# Changing a nanobody against a ChrR-like cupin protein

The target is a ChrR-like cupin domain-containing protein from Pseudomonadota.

Target sequence: MVALTALLALPSSAGDGSAPEGFVEVPAHAVQWRPHPAVKGAEYAILLGRPDEAQPLVVRIKFPPRARVPPHTHLDARSYTVLAGQWQLGFGREFDTTRLITYEAGSFYRLPAGTPHFQMSGDAGAIIQIESMGPTGTRFFEQ

Starting nanobody, numbered sequentially rather than by an antibody scheme: QVQLQESGGGLVQPGGSLRLSCAASGTTVRNDKMGWYRQAPGKERELVASIARLNIERYAESVEGRFTISRDNVKNTLYLQMNSLKPEDTAMYYCRDEDSDSWGQGTQVTVSS

The two are predicted to dock like this:
């Protein structure tokens, strides 16, 4: 039966307690952390979407203490939520700790696409969640 | 086994453009850190551009703003768009899968008036 592609849109099992089609969950213990490709000692997890697709993208990043993210831009506008620790943001093309704004756990900000910025985690590190509409991209200024 | 095949090189005048392609097999370009390198005669091979997970791009200072790395995950192909070419961009260009340390055989780019 399923070999035929006639899967029409009528929900047939809504009352049986099973998760609906399209339901996505990542319980905290099931987060799949991977080494971050640009920040030494940081790890990331993709909770929803793919970086190269025009769909909602949800990424978490776990930073060790006082990790620096050098000045860069993103292709996508990004919403940041601080889940744990302290996260620091500065604007511009040159890293400058005197210009960092500190955000505590629970903080939120939205960064427009193409905004030059740099970041740093606090003394206990940080966990942030980043939400955007893909595709995503990151370009560092002069390395 | 990872295999990489470059194409798209050629002769171009200064200020011109070329697009290099690197067809991959035995790996998925989406998942690996991929790079373009170049080597001019008598010089060491140097990184030109790379792309990593989360689409994190890096560029050599000499090409920033002129070159763009990208990939097409359907075609499993890595690209290098080269604009505003200069004579100093003349080199053999190589595709590399950074995770497996696999190299293509290269494609020649020559920028000459």
């Amino acid at each position: 039966m399923v070999a035929l592609t006639a899967l029409l849109a009528l929900p047939s099992s809504a009352g049986d307690g099973s998760a609906p089609e399209g339901f996505v969950e990542v319980p905290a213990h099931a987060v799949q952390w991977r080494p971050h490709p640009a920040v030494k000692g940081a790890e990331y997890a993709i909770l929803l979407g793919r970086p190269d697709e025009a769909q909602p993208l949800v990424v978490r990043i776990k930073f060790p203490p006082r990790a620096r993210v050098p000045p860069h831009t993103h292709l996508d506008a990004r919403s940041y939520t601080v889940l744990a620790g302290q996260w620091q943001l500065g604007f511009g093309r040159e890293f400058d700790t005197t210009r960092l704004i500190t955000y505590e756990a629970g903080s939120f900000y939205r960064l427009p696409a193409g905004t030059p910025h740099f970041q740093m985690s606090g003394d206990a590190g940080a966990i942030i969640q980043i939400e955007s509409m893909g595709p995503t991209g990151t370009r560092f200024f002069e390395q | 086994q990872v295999q990489l095949q470059e194409s798209g090189g050629g002769l171009v005048q200064p200020g011109g453009s070329l697009r290099l392609s690197c067809a991959a097999s035995g790996t998925t370009v989406r998942n690996d850190k991929m790079g373009w390198y170049r080597q001019a005669p008598g010089k060491e091979r140097e990184l030109v551009a790379s792309i990593a997970r989360l689409n994190i791009e890096r560029y050599a200072e000499s090409v920033e703003g002129r070159f763009t790395i990208s990939r097409d995950n359907v075609k499993n192909t890595l690209y290098l768009q080269m604009n505003s070419l200069k004579p100093e961009d003349t080199a053999m260009y190589y595709c590399r899968d950074e995770d497996s340390d696999s190299w293509g055989q290269g494609t020649q780019v020559t920028v000459s008036s």

Nothing here is measured in a lab: every structure and outcome is a computer prediction.

## Trial 1

The A52->I + R53->M + N55->H + I56->L variant is predicted to bind far worse than the starting design, which stays the best so far. All four changes lie in CDR2. Originally, binder A52 and I56 touch target P37, R53 rests on target Y44, and N55 hydrogen-bonds to the backbone of target T136 and T138. The variant has no reliable placement, so its contacts cannot be read.

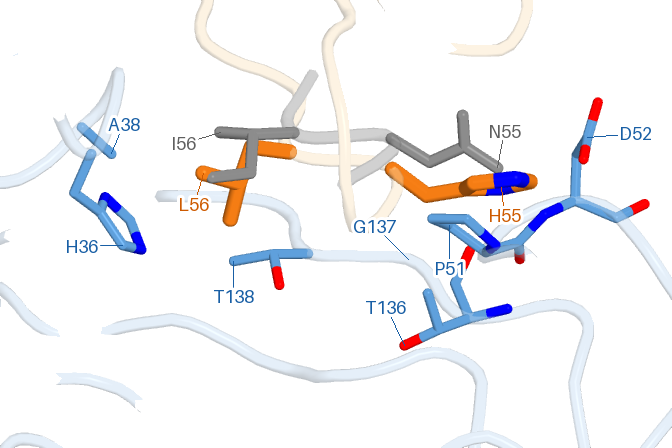
N55->H and I56->L near target A38, T136 and T138, with old side chains gray, new ones orange and target residues blue. Only one of the repeated predictions is pictured each time, with dashes for its possible hydrogen bonds; the text counts only contacts that most of the models share.

## Trial 2

It seems that R30->H + L54->F + E57->F + R58->L lowers predicted affinity, so it is set aside. In CDR1, binder H30 loses the salt bridge that R30 makes with target D52. Binder F54 touches target V59 in place of H36, Y44 and I46, and L58 only grazes target F140. Binder F57 adds packing and backbone bonding, and binder E64 picks up the salt bridge to target R139, but these apparently cannot cover the losses.

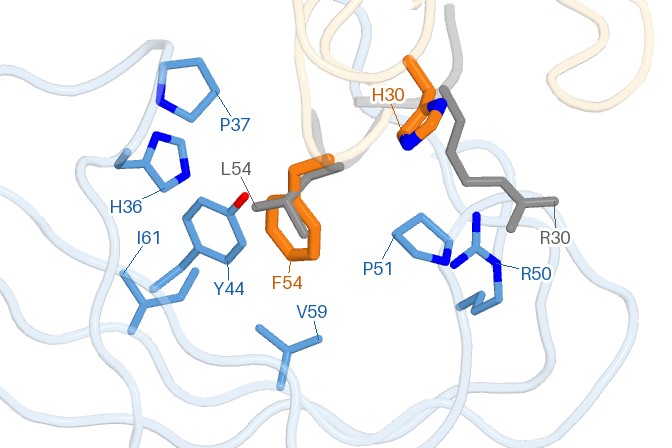
L54->F and R30->H with target Y44, R50 and V59.

## Trial 3

Introduced into the starting design, R30->F + A52->E + N55->D + E57->L produces a large predicted loss in binding and is dropped. No dependable complex emerges. The changes remove the binder charges that pair with target D52 and R139. They also put acids beside target P37 and the T136 backbone, where burying a charge may be costly.

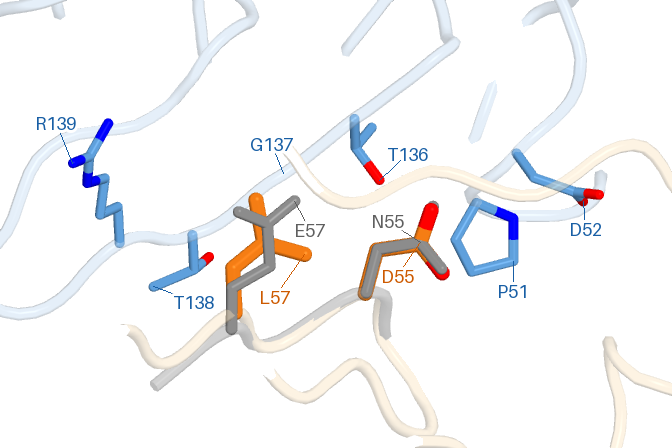
N55->D and E57->L with target D52, T136, T138 and R139.

## Trial 4

The short version for R30->E + D32->S + R53->Q + E57->F: better predicted binding. All four changes are carried forward.

Binder R30 pairs with target D52 but sits near the like-charged target R50, whereas E30 forms a salt bridge with R50. Binder Q53 removes another positive charge, near target R34, and packs against target P37 and Y44. Binder F57 trades the salt bridge with target R139 for packing on G137, keeping the backbone bond to T138. Position 32 makes no lasting contact either way.

The unchanged binder N55 also gains a hydrogen bond to target D52. Relief of charge repulsion is a plausible reason for the gain, though no change is tested alone.

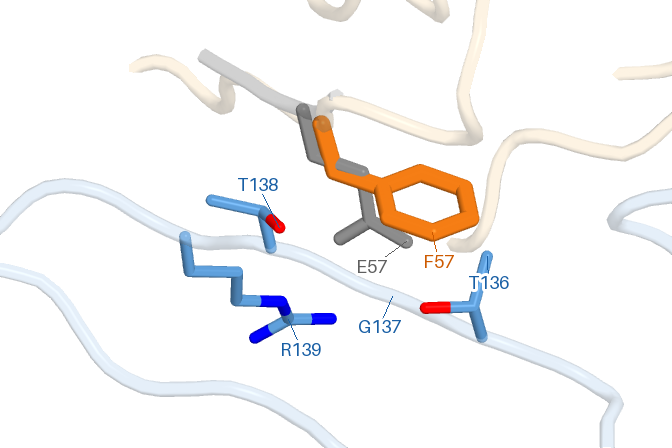
E57->F with target G137, T138 and R139.

## Trial 5

The binder bearing E30->A + L54->F + I56->R + F57->L falls far below the best design so far in predicted binding and is not kept. Its position on the target is uncertain. Alanine cannot pair with target R50, and the changes disturb two hydrophobic contacts: binder L54 on target Y44, I46 and V59, and binder I56 on target P37, T138 and F140.

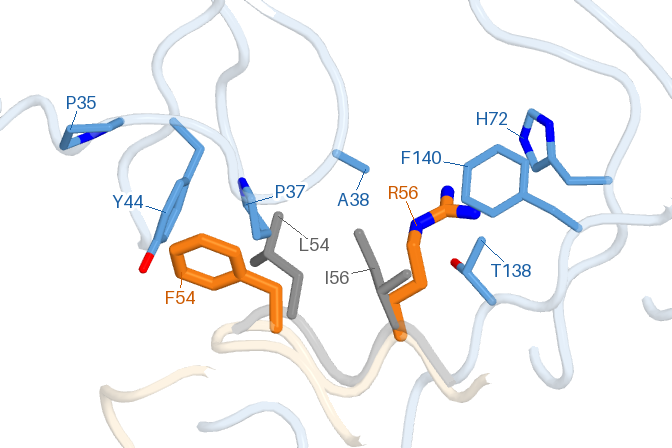
L54->F and I56->R, laid onto the earlier design's pose, with target P37, Y44 and F140.

## Trial 6

E30->Q + L54->V + I56->E + F57->R appears to impair predicted binding severely and is discarded. No trustworthy pose is found. Binder E56 would bring a charge to the largely nonpolar surface around target F140, and binder R57 could be repelled by target R139, but both explanations are conjecture.

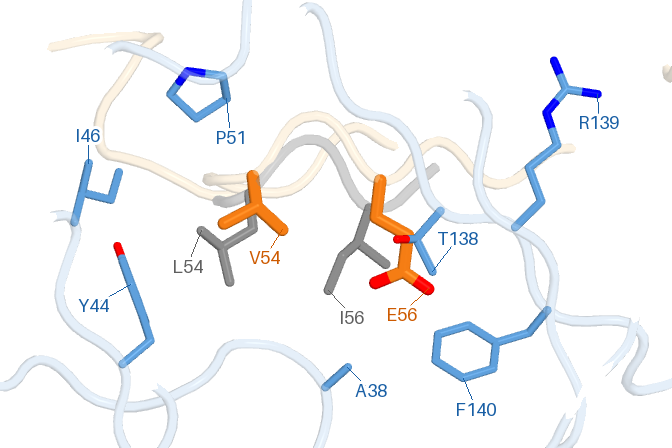
L54->V and I56->E, laid onto the earlier design's pose, with target Y44, I46 and F140.

## Trial 7

The A52->M + N55->H + I56->H + Y59->Q variant is computed to bind far worse than the best design so far, which stands. The variant cannot be placed with confidence. In the current design, binder N55 hydrogen-bonds to target D52 and the backbone of P51 and T136, a network that histidine's ring may not fit. Glutamine also removes the binder's Y59 ring from target R139.

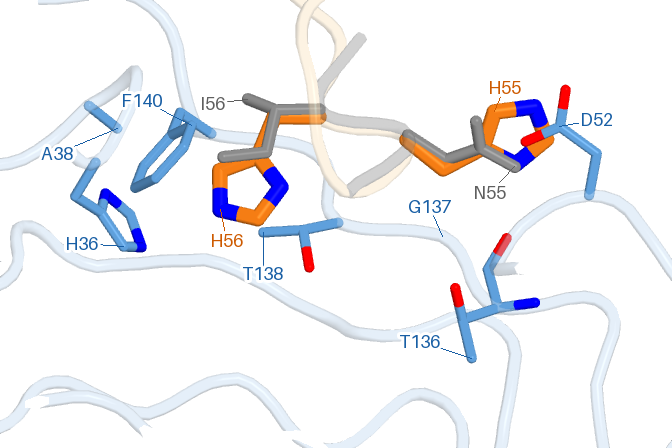
N55->H and I56->H with target D52, T136 and F140.

## Trial 8

It seems that K33->M + Q53->Y + N55->F + Y59->W weakens predicted binding greatly, so none of it is retained. There is no credible pose to inspect. Binder K33 has no steady contact to lose, but a phenylalanine side chain cannot supply the hydrogen bonds of binder N55. The result says little about the individual changes at 53 and 59.

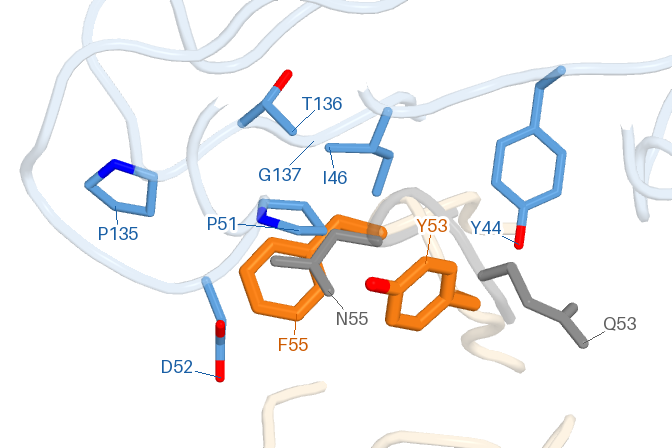
N55->F and Q53->Y with target Y44, P51, D52 and T136.

## Trial 9

Introduced into the best design so far, A52->G + L54->Q + F57->M + Y59->F produces a large predicted loss and is left behind. Binder G52 loses contact with target P37. Polar Q54 touches target P37 and Y44 but leaves I46 and V59, while binder Q53 slips off Y44. Binder M57 adds a backbone bond to target F140, and F59 still rests on target R139. Lost hydrophobic packing is a likely contributor.

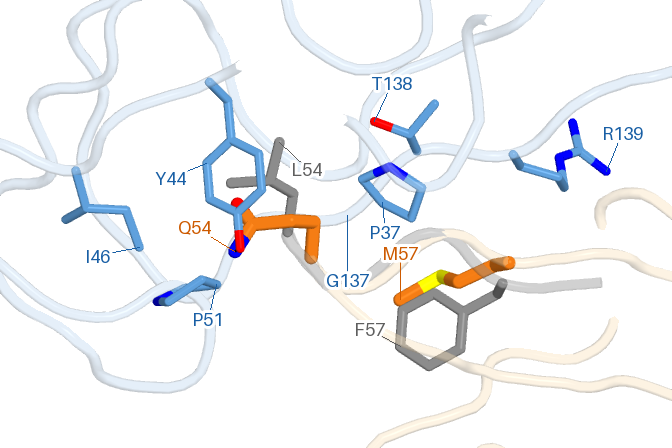
L54->Q and F57->M with target P37, Y44, I46 and T138.

## Trial 10

The short version for E30->R + Q53->R + F57->E + E98->F: worse predicted binding, so the trial 4 design stays. Three changes restore starting residues, bringing back the salt bridges to target D52 and R139 along with the like charges near target R50 and R34. Binder N55 and framework R71 both lose their bonds to target D52. Position 98, in CDR3, makes no steady contact before or after. This supports the idea that positions 30, 53 and 57, as a group, account for the earlier gain.

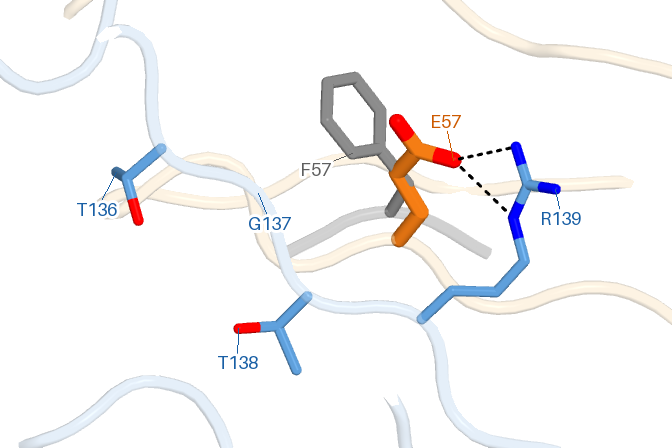
F57->E with target G137, T138 and R139.

## Trial 11

The binder bearing N31->F + K33->I + Q53->P + Y59->W outperforms the best design so far in predicted binding and replaces it. Two CDR1 positions that lacked steady contacts now have them: binder F31 lies against target R34, and I33 against target P37. Binder P53 keeps the packing on target P37 and Y44, and W59 keeps that on target R139.

Aromatic rings suit arginine's flat, charged end, and proline may stiffen CDR2. The added packing could explain the gain, but the four changes share the credit.

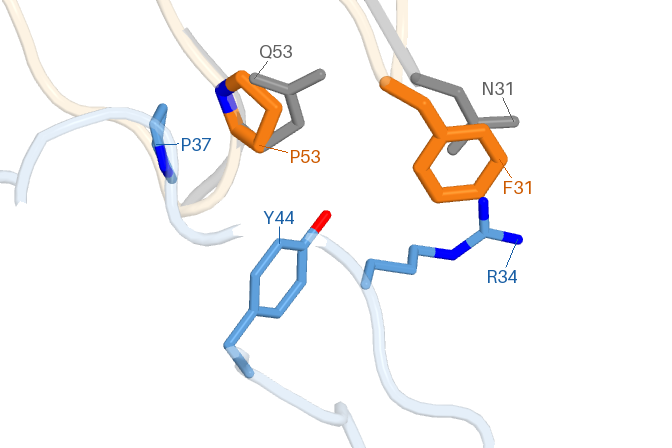
Q53->P and N31->F with target R34, P37 and Y44.

## Trial 12

F31->I + I33->F + L54->V + F57->Y appears to impair predicted binding and is not adopted. Binder I31 only brushes target R34, F33 loses target P37, and the shorter V54 no longer reaches target V59. Binder Y57 makes the same contacts as F57. The first three changes are all nonpolar, which suggests that shape and reach matter as well as hydrophobicity.

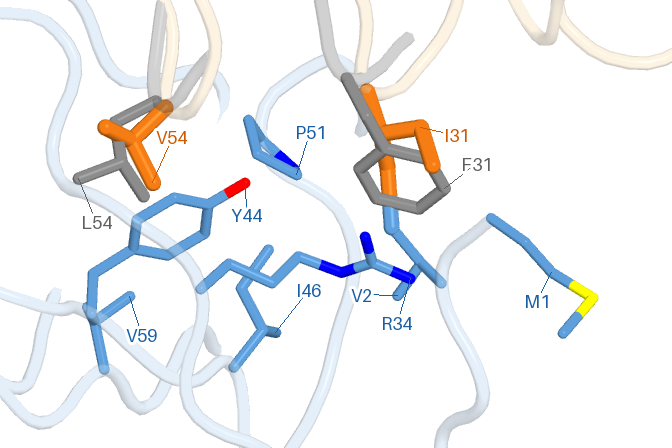
L54->V and F31->I with target R34, Y44, I46 and V59.

## Trial 13

The E30->P + F31->W + L54->N + N55->Y variant is predicted to bind far worse than the best design so far and is dropped. No reliable pose results. It removes the acid facing target R50, makes binder position 54 polar beside target I46 and V59, and puts a bulky ring in place of the hydrogen-bonding binder N55. Any of these might contribute.

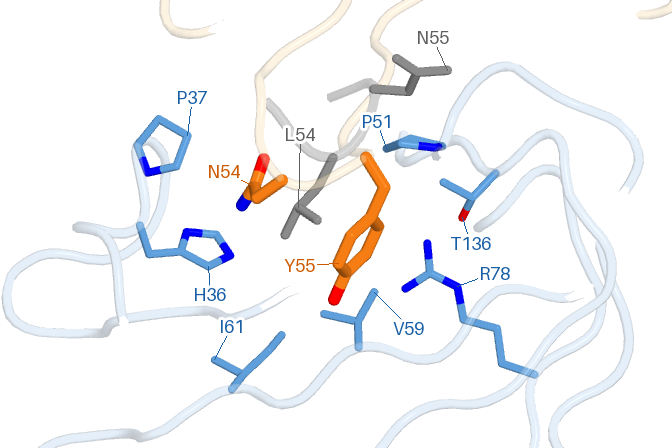
N55->Y and L54->N with target P51, V59 and T136.

## Trial 14

It seems that A52->I + L54->H + N55->R + F57->Y sharply reduces predicted affinity, leaving the trial 11 design in place. The variant's placement is unresolved. Binder Y57 preserves its contacts in trial 12, so suspicion falls more on the others: extra bulk against target P37, a polar ring against target I46, and a long side chain beside target P51 and T136.

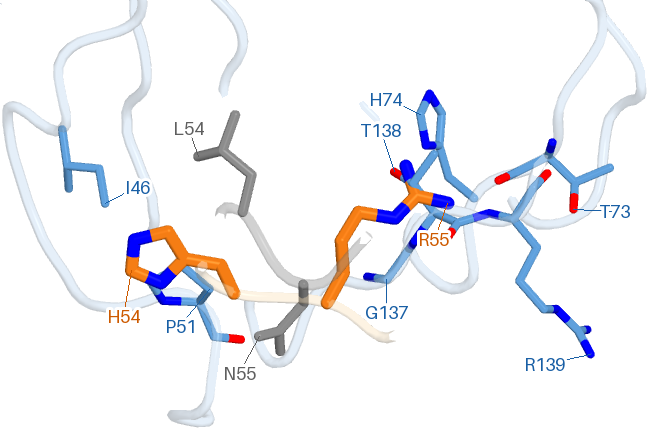
N55->R and L54->H, laid onto the earlier design's pose, with target I46, P51 and T138.

## Trial 15

Introduced into the best design so far, F31->G + I33->K + P53->Q + W59->Y produces a predicted loss in binding and is set aside. Binder G31 hardly meets target R34, and K33 loses target P37, although binder I56 gains packing on target P37 and A38. Positions 53 and 59 keep their partners, which points tentatively to the lost CDR1 packing.

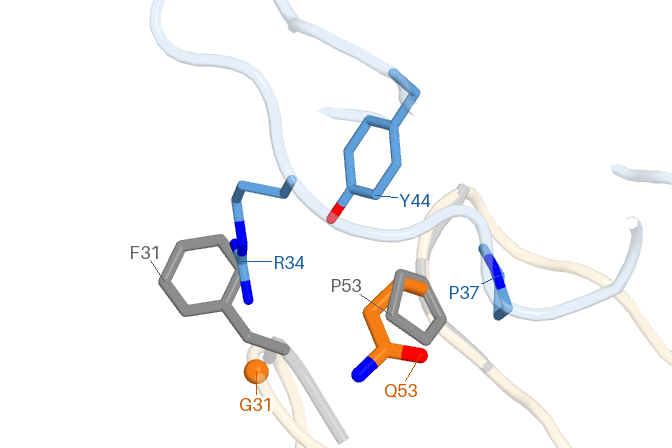
P53->Q and F31->G with target R34, P37 and Y44.

## Trial 16

The short version for F31->Y + I33->K + F57->E + W59->Y: much worse predicted binding, and nothing is carried forward. Binder Y31 and Y59 still pack on target R34 and R139, but K33 loses target P37. Binder E57 keeps the backbone bond to target T138, yet leaves G137 and forms no salt bridge with R139. Binder N55 and R71 also lose their bonds to target D52, which may deepen the loss.

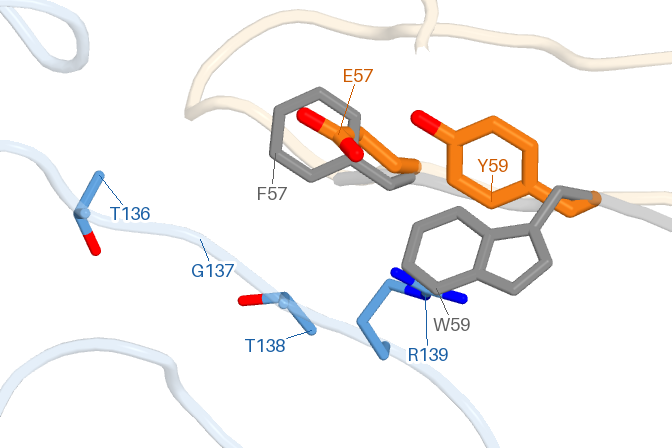
F57->E and W59->Y with target G137, T138 and R139.

## Trial 17

The binder bearing F31->N + I33->K + F57->E + W59->Y underperforms the best design so far in predicted binding and is not kept. Binder N31 only grazes target R34, while positions 33, 57 and 59 behave as in trial 16.

The two variants differ only at position 31, and asparagine gives the smaller loss, so a ring touching target R34 is not enough by itself. The bonds to target D52 survive here, which may account for the difference.

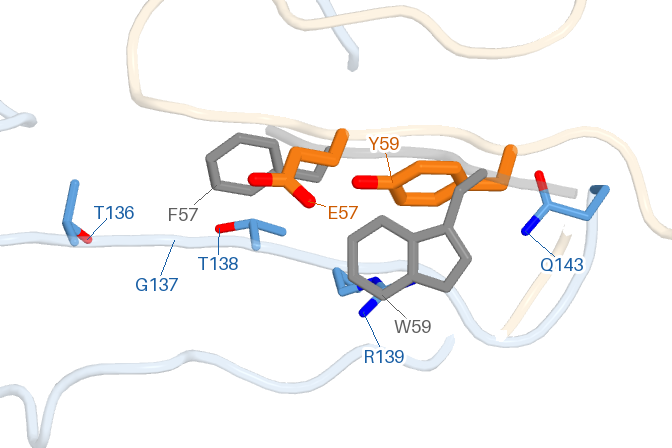
F57->E and W59->Y with target T136, T138, R139 and Q143.

## Trial 18

F31->L + A52->G + L54->Y + N55->S appears to impair predicted binding greatly and is discarded. Binder L31 scarcely reaches target R34, and G52 loses target P37. Binder Y54 gains target I61 and T136 but leaves I46. Binder S55 keeps bonds to target D52 and T138 but loses those to the P51 and T136 backbone. The unchanged binder I33 and P53 also lose packing, suggesting a wider shift in the fit.

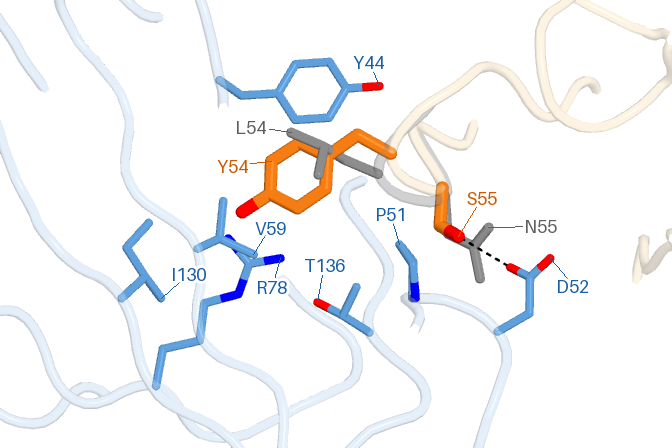
L54->Y and N55->S with target Y44, D52, V59 and T136.

## The final design

The best design overall comes from trial 11. It has a confidently modelled interface and is predicted to bind far better than the start, from which it differs by R30->E + N31->F + D32->S + K33->I + R53->P + E57->F + Y59->W.

Final sequence: QVQLQESGGGLVQPGGSLRLSCAASGTTVEFSIMGWYRQAPGKERELVASIAPLNIFRWAESVEGRFTISRDNVKNTLYLQMNSLKPEDTAMYYCRDEDSDSWGQGTQVTVSS

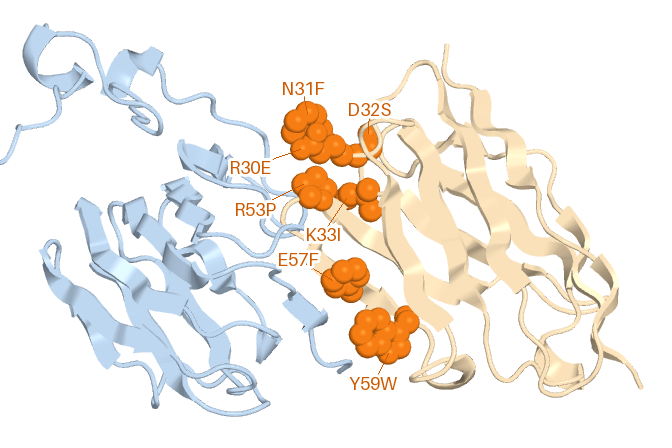
The whole final complex, with the target pale blue, the binder pale orange and side chains that differ from the start as orange spheres.

## What this target wants

The predictions favor an interface built on CDR2. Binder L54 packs on the target's strand residues Y44, I46 and V59. Binder N55 hydrogen-bonds to target D52 and the backbone of P51, T136 and T138. Small A52 sits against target P37, and hydrophobic I56 against T138 and F140. Every variant altering any of these four positions fares worse, although always alongside other changes.

Around this core, they favor an acid at binder position 30 for target R50, phenylalanine at 31 for R34, isoleucine at 33 for P37, and an uncharged residue such as proline at 53. Phenylalanine at 57 covers target G137 while its backbone pairs with T138, and tryptophan at 59 rests on target R139. Binder R71 adds a salt bridge to target D52.

They disfavor positive charges facing target R34 and R50, polar or reshaped side chains at binder 54 and 56, any of the tested replacements at 52 and 55, and giving up the packing at 57 in the hope of a salt bridge.